# Changes to a nanobody at the surface of riboflavin synthase

The target was riboflavin synthase from a Gammaproteobacteria bacterium.

Target sequence: MFTGIVEEVCKITDIDNTNRGYKLHIEFPQFLNNLKIGDSISINGTCLTIENIIDSVYTFSLSPETLKITTLKNYKNNDFVNIETPLTINKFVSGHIVNGHIDCKAKLINIEKDINSWKIELKIDQNFTKYIIPKGCICIDGVSLTVNSINNNIFDVMIIPHTFSNTIIQYYKNDIEVNIEVDMLLKHLEKMKND

Starting nanobody, numbered sequentially: QVQLQESGGGLVQAGGSLRLSCAASGRTDSLRAVGWFRQAPGKEREFVAAVFWANGFTYYADSVKGRFTISRDNAKNTVFLQMNSLKPEDTAVYYCAGLARFREVVEPENYDYWGKGTQVTVSS

All structures and effects on binding described here came from computational prediction, and none was measured at the bench.

Mutant 1. R32P with Y59K was predicted to be strongly deleterious relative to the starting design, which remained the parent. In CDR1, Arg32 had rested against target Phe80 and hydrogen-bonded to target Tyr171, whereas proline, with no polar side chain, only grazed the site. In CDR2, Lys59 gave up the tyrosine's contacts with target Asn116 and Pro161. New backbone hydrogen bonds elsewhere apparently did not offset these and other losses.

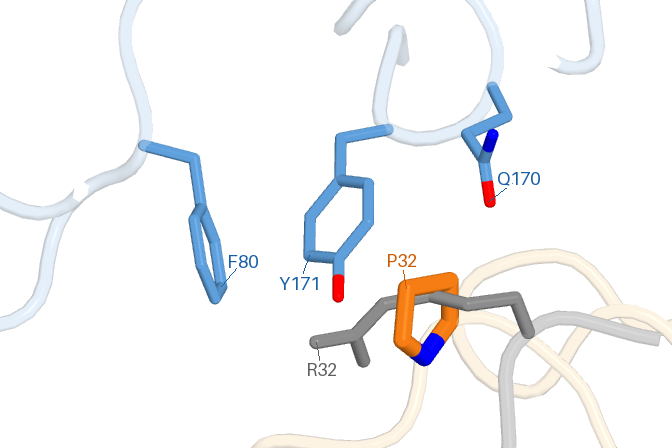
R32P near target Phe80, Gln170 and Tyr171, with the old side chain in gray, the new one in orange and target residues in blue. In every panel, a dashed line is a polar contact in that particular model; the text goes by what most predictions agree on, which may be fewer bonds.

Mutant 2. R32Y and N55S together were expected to reduce affinity sharply. Besides replacing Arg32, the pair removed CDR2's Asn55, which had touched target Phe164 and hydrogen-bonded to target Lys113 and Gln170. The mutant could not be placed reliably on the target, so neither change could be singled out.

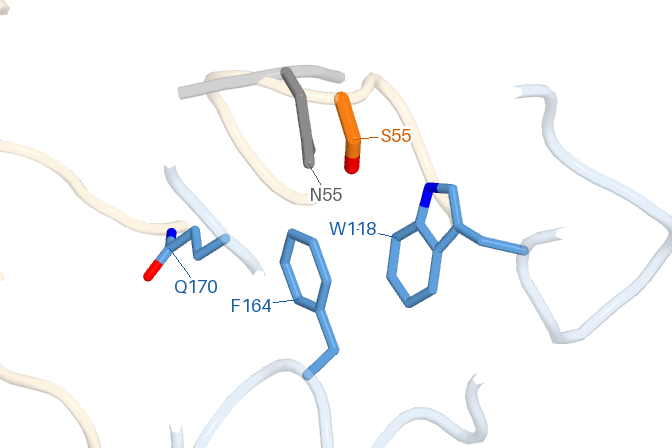
N55S with target Trp118, Phe164 and Gln170.

Mutant 3. The CDR2 changes F52W and A54V were predicted to be deleterious. Trp52 kept the phenylalanine's contacts with target Phe164 and Ser165 and also reached Trp118 and Gln170, while Val54 met target Tyr171 as alanine had. These contacts did not explain the decline, though both side chains were bulkier and may have crowded the site.

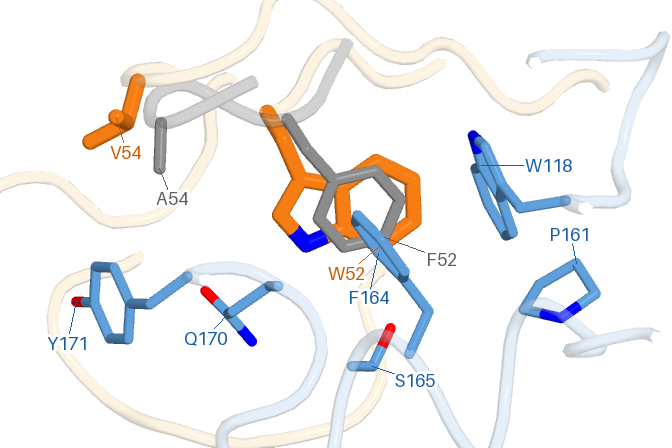
F52W and A54V among target Trp118, Phe164, Ser165, Gln170 and Tyr171.

Mutant 4. Combining F57V with Y59R in CDR2 was expected to reduce affinity greatly. The model found no dependable binding orientation. Phe57 had lain against the target's aromatic Trp118 and Phe164, which a small valine would probably cover poorly. Arg59, like the earlier lysine, put a positive charge where a ring had met target Pro161.

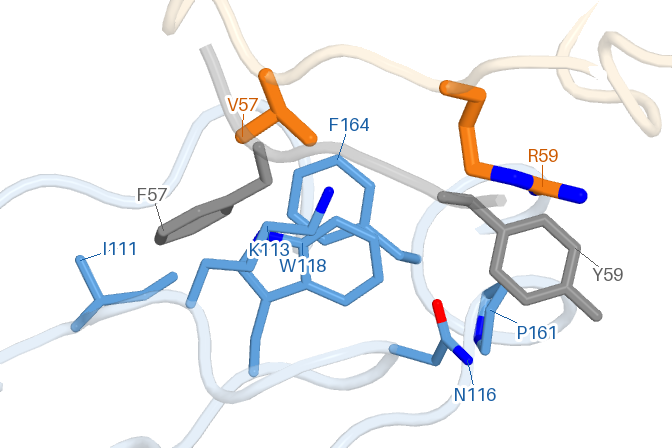
F57V and Y59R near target Asn116, Trp118, Pro161 and Phe164.

Mutant 5. For F102L with V105I, both in CDR3, the predicted effect was severely deleterious. Phe102 had nestled among target Val9, Phe80, Thr167, Gln170 and Tyr171, while Val105 only brushed target Ser165. The mutant's placement was uncertain, but losing the broad, flat ring seemed the likelier cause.

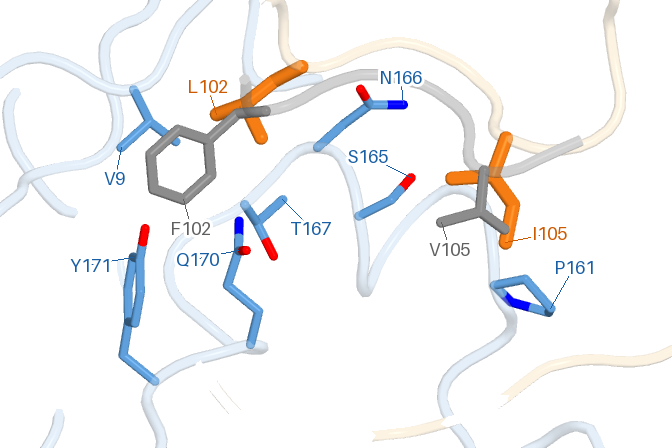
F102L and V105I with target Val9, Ser165, Thr167, Gln170 and Tyr171.

Mutant 6. F52Y with E104D was predicted to be beneficial, and this mutant became the parent. Tyr52 preserved the ring's contacts with target Phe164 and Ser165 and added a hydrogen bond to that serine. In CDR3, the shorter Asp104 retained glutamate's hydrogen bonds to target His162 and Asn166, and nearby Phe102 gained contact with that asparagine. The new hydroxyl and the less flexible acid could each have helped.

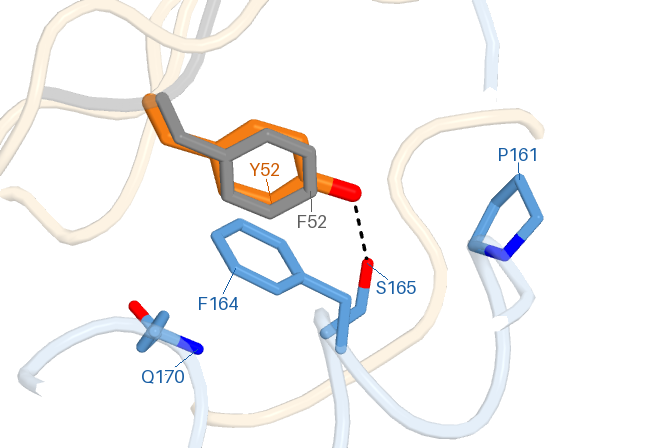
F52Y beside target Pro161, Phe164, Ser165 and Gln170.

Mutant 7. With F57D and T58L in CDR2, affinity was expected to be much reduced. Phe57 had contacted target Ser117, Trp118 and Phe164, while Thr58 lay at the fringe by target Asn116. No trustworthy complex emerged. A carboxylate is costly to bury against aromatic rings, making Asp57 the more obvious suspect.

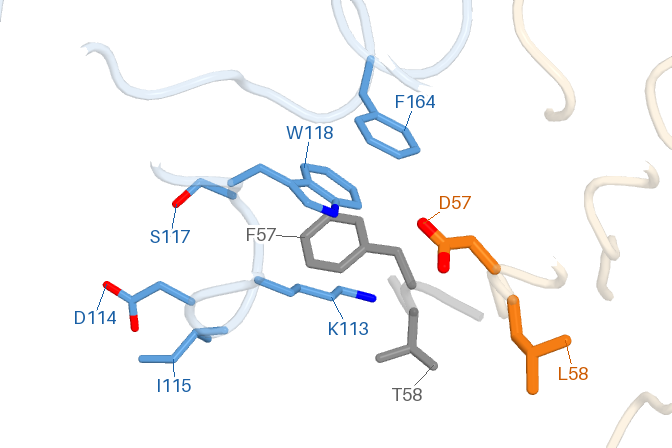
F57D and T58L near target Lys113, Ser117, Trp118 and Phe164.

Mutant 8. N55T and Y59L were together expected to enhance affinity, and both were carried forward. Thr55 traded asparagine's hydrogen bonds with target Lys113 and Gln170 for contact with target Tyr171. Leu59 let go of target Asn116 but stayed against Pro161, suggesting that a nonpolar surface sufficed there. Tyr52 also reached target Gln170, and Phe57 reached target Glu112, so the gain may have reflected a better seating of CDR2.

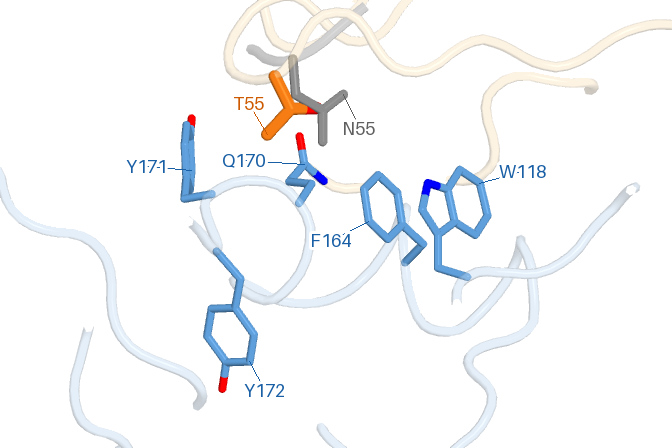
N55T with target Phe164, Gln170, Tyr171 and Tyr172.

Mutant 9. The reversion Y52F, paired with V105I, was predicted to be deleterious. Phe52 touched the same target residues as tyrosine but could not hydrogen-bond to Ser165. Ile105, like valine, hardly reached that serine. The missing hydroxyl was the simplest explanation, although it was not tested alone.

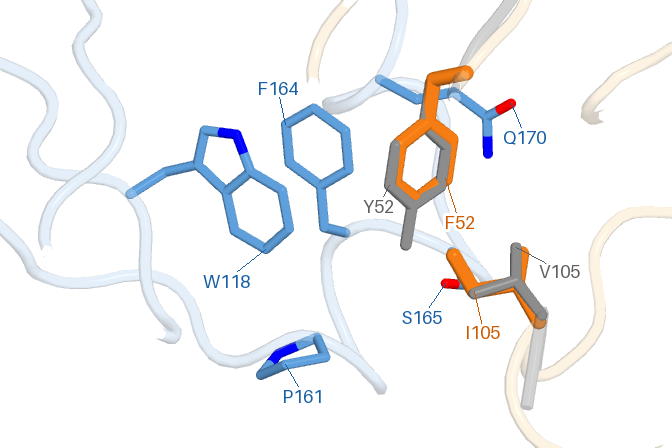
Y52F and V105I near target Trp118, Phe164, Ser165 and Gln170.

Mutant 10. Y52F with T55H was predicted to be neutral, and the parent was retained. The bond to target Ser165 disappeared again, and Phe57 lost contact with target Glu112 and Lys113. His55, however, hydrogen-bonded to the backbone of target Tyr171 and Tyr172 and leaned against Lys173. Gains and losses may have roughly cancelled.

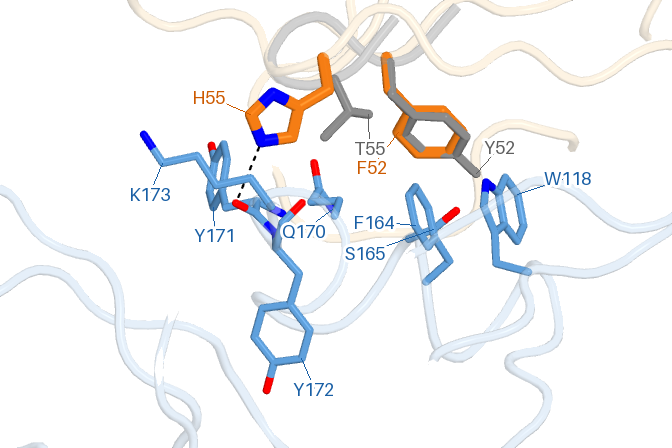
Y52F and T55H with target Ser165, Tyr171, Tyr172 and Lys173.

Mutant 11. The CDR3 pair R103G and V105F was expected to reduce affinity drastically. Arg103 had formed a salt bridge with target Glu8, which glycine could not supply. Glycine may also have loosened the loop, while Phe105 added bulk at its margin. With the mutant's orientation unresolved, these remained inferences.

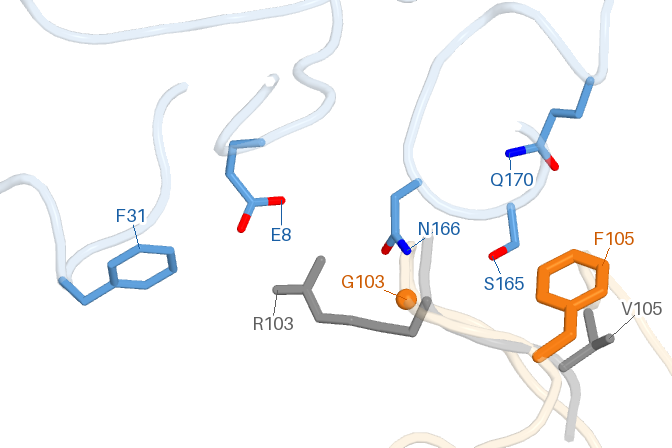
R103G and V105F near target Glu8, Ser165 and Asn166.

Mutant 12. F57P with T58S was predicted to be highly deleterious. Pro57 still touched target Trp118 and Phe164 but lost the phenylalanine's reach along the strand bearing Ile111, Glu112 and Lys113. Ser58 kept threonine's backbone hydrogen bond to target Lys113. Framework Lys65 lost its bond to target Asn116, though other bonds formed. The shrunken contact at position 57 probably mattered most.

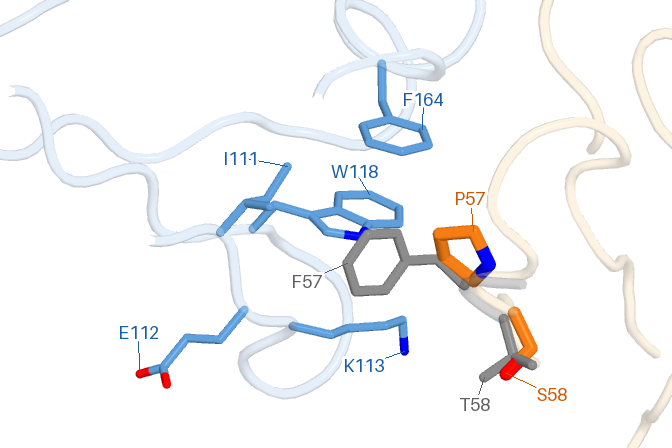
F57P and T58S against target Ile111, Glu112, Lys113, Trp118 and Phe164.

Mutant 13. F102L returned alongside D104H, and a large reduction in affinity was expected. The prediction gave no credible arrangement of the complex. Beyond losing the ring at 102, the nanobody lost the carboxylate that had hydrogen-bonded to target His162 and Asn166. Both acids had made those bonds, and a bulkier, mostly uncharged histidine might not.

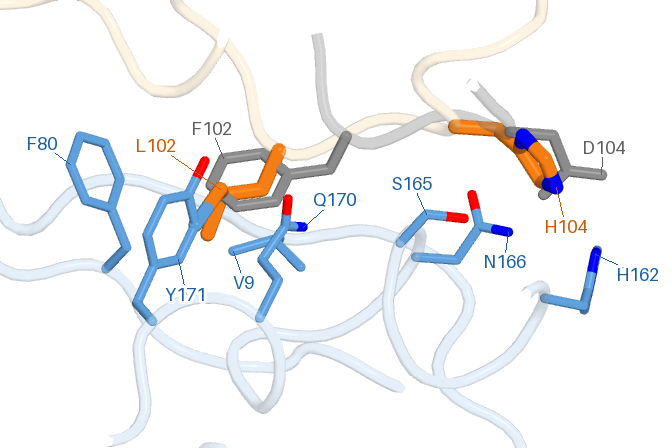
F102L and D104H near target Phe80, His162, Asn166 and Tyr171.

Mutant 14. R32N combined with T55Q was predicted to be beneficial, giving a new parent. Asn32 relinquished target Phe80 but kept the hydrogen bond to Tyr171, while Gln55 only skimmed the target from Gln170 to Lys173. These lighter contacts did not themselves explain the gain. It may have arisen in CDR3, where Phe102 regained target Thr167 and Arg103 formed a backbone-to-backbone hydrogen bond with target Ser165.

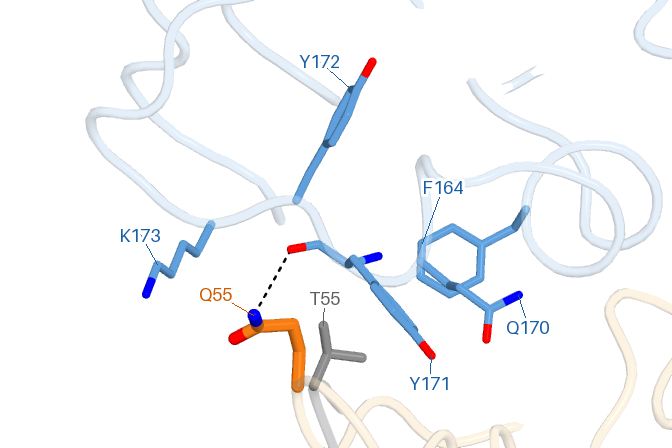
T55Q beside target Gln170, Tyr171, Tyr172 and Lys173.

Mutant 15. T58I with F102W was expected to reduce affinity substantially. No binding mode could be assigned with confidence. Thr58 had bonded to target Lys113 through its backbone, which isoleucine could in principle also do. Tryptophan may have been too large for the space Phe102 filled among target Val9, Phe80 and Tyr171.

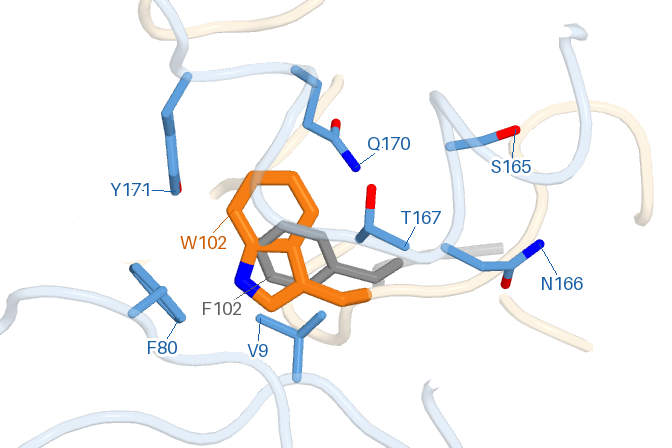
F102W among target Val9, Phe80, Thr167, Gln170 and Tyr171.

Mutant 16. Y52K together with R103K was predicted to be markedly deleterious, and the mutant's position on the target was left in doubt. Lys52 replaced the ring that had met target Trp118 and Phe164 with a flexible, charged chain. Lys103 kept a positive charge for target Glu8 but lacked arginine's forked hydrogen-bonding group. Either change could have contributed.

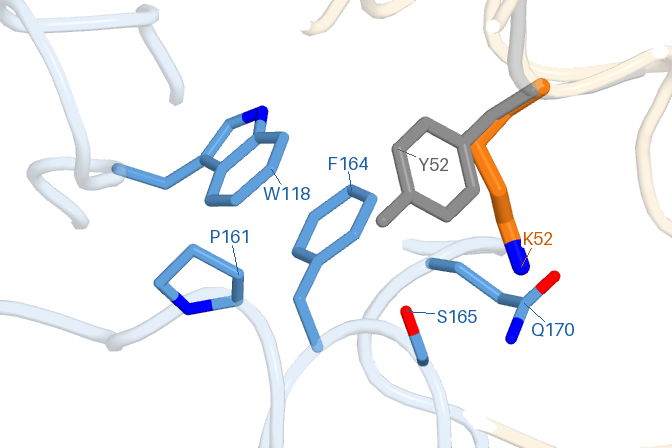
Y52K, laid onto the parent's pose, with target Trp118, Phe164, Ser165 and Gln170.

The best design was mutant 14, which differed from the start by R32N, F52Y, N55Q, Y59L and E104D. Its interface was modelled with confidence, and it was expected to have greatly enhanced affinity over the starting nanobody.

Final sequence: QVQLQESGGGLVQAGGSLRLSCAASGRTDSLNAVGWFRQAPGKEREFVAAVYWAQGFTLYADSVKGRFTISRDNAKNTVFLQMNSLKPEDTAVYYCAGLARFRDVVEPENYDYWGKGTQVTVSS

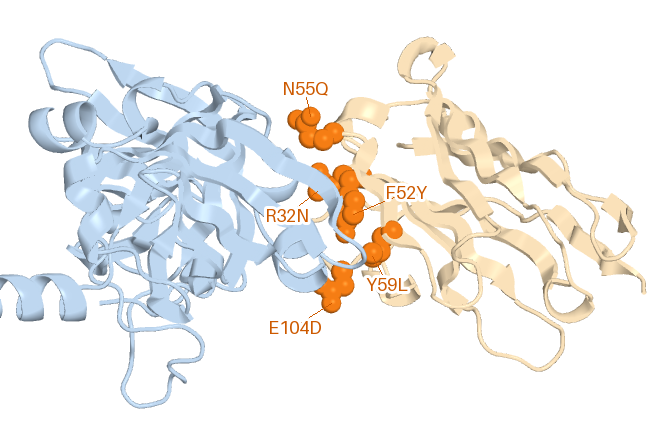
The whole final complex, with the target in pale blue, the nanobody in pale orange and side chains differing from the start as orange spheres.

The predictions favored three aromatic anchors around the target's largely helical stretch from Pro161 to Tyr171. These were the nanobody's Phe102 against target Val9, Phe80 and Tyr171; its Phe57 against target Trp118, Phe164 and the Ile111 to Lys113 strand; and its Tyr52, with a hydrogen bond to target Ser165. Around them, the model preferred Arg103 opposite target Glu8, an acid at 104 for target His162 and Asn166, a compact hydrogen-bonding residue at 32 for target Tyr171, and leucine at 59 against target Pro161. Nanobody position 55 was more permissive, accommodating threonine, histidine and glutamine.

The predictions disfavored mutants that replaced Phe57, Phe102 or Arg103, put tryptophan or lysine at 52, placed a positive charge at 59, or introduced proline or tyrosine at 32. Changes to Thr58 and Val105 also appeared only in poorer mutants. Because every change came in a pair, these preferences remained inferences, best supported where several mutants agreed, as at positions 57 and 102.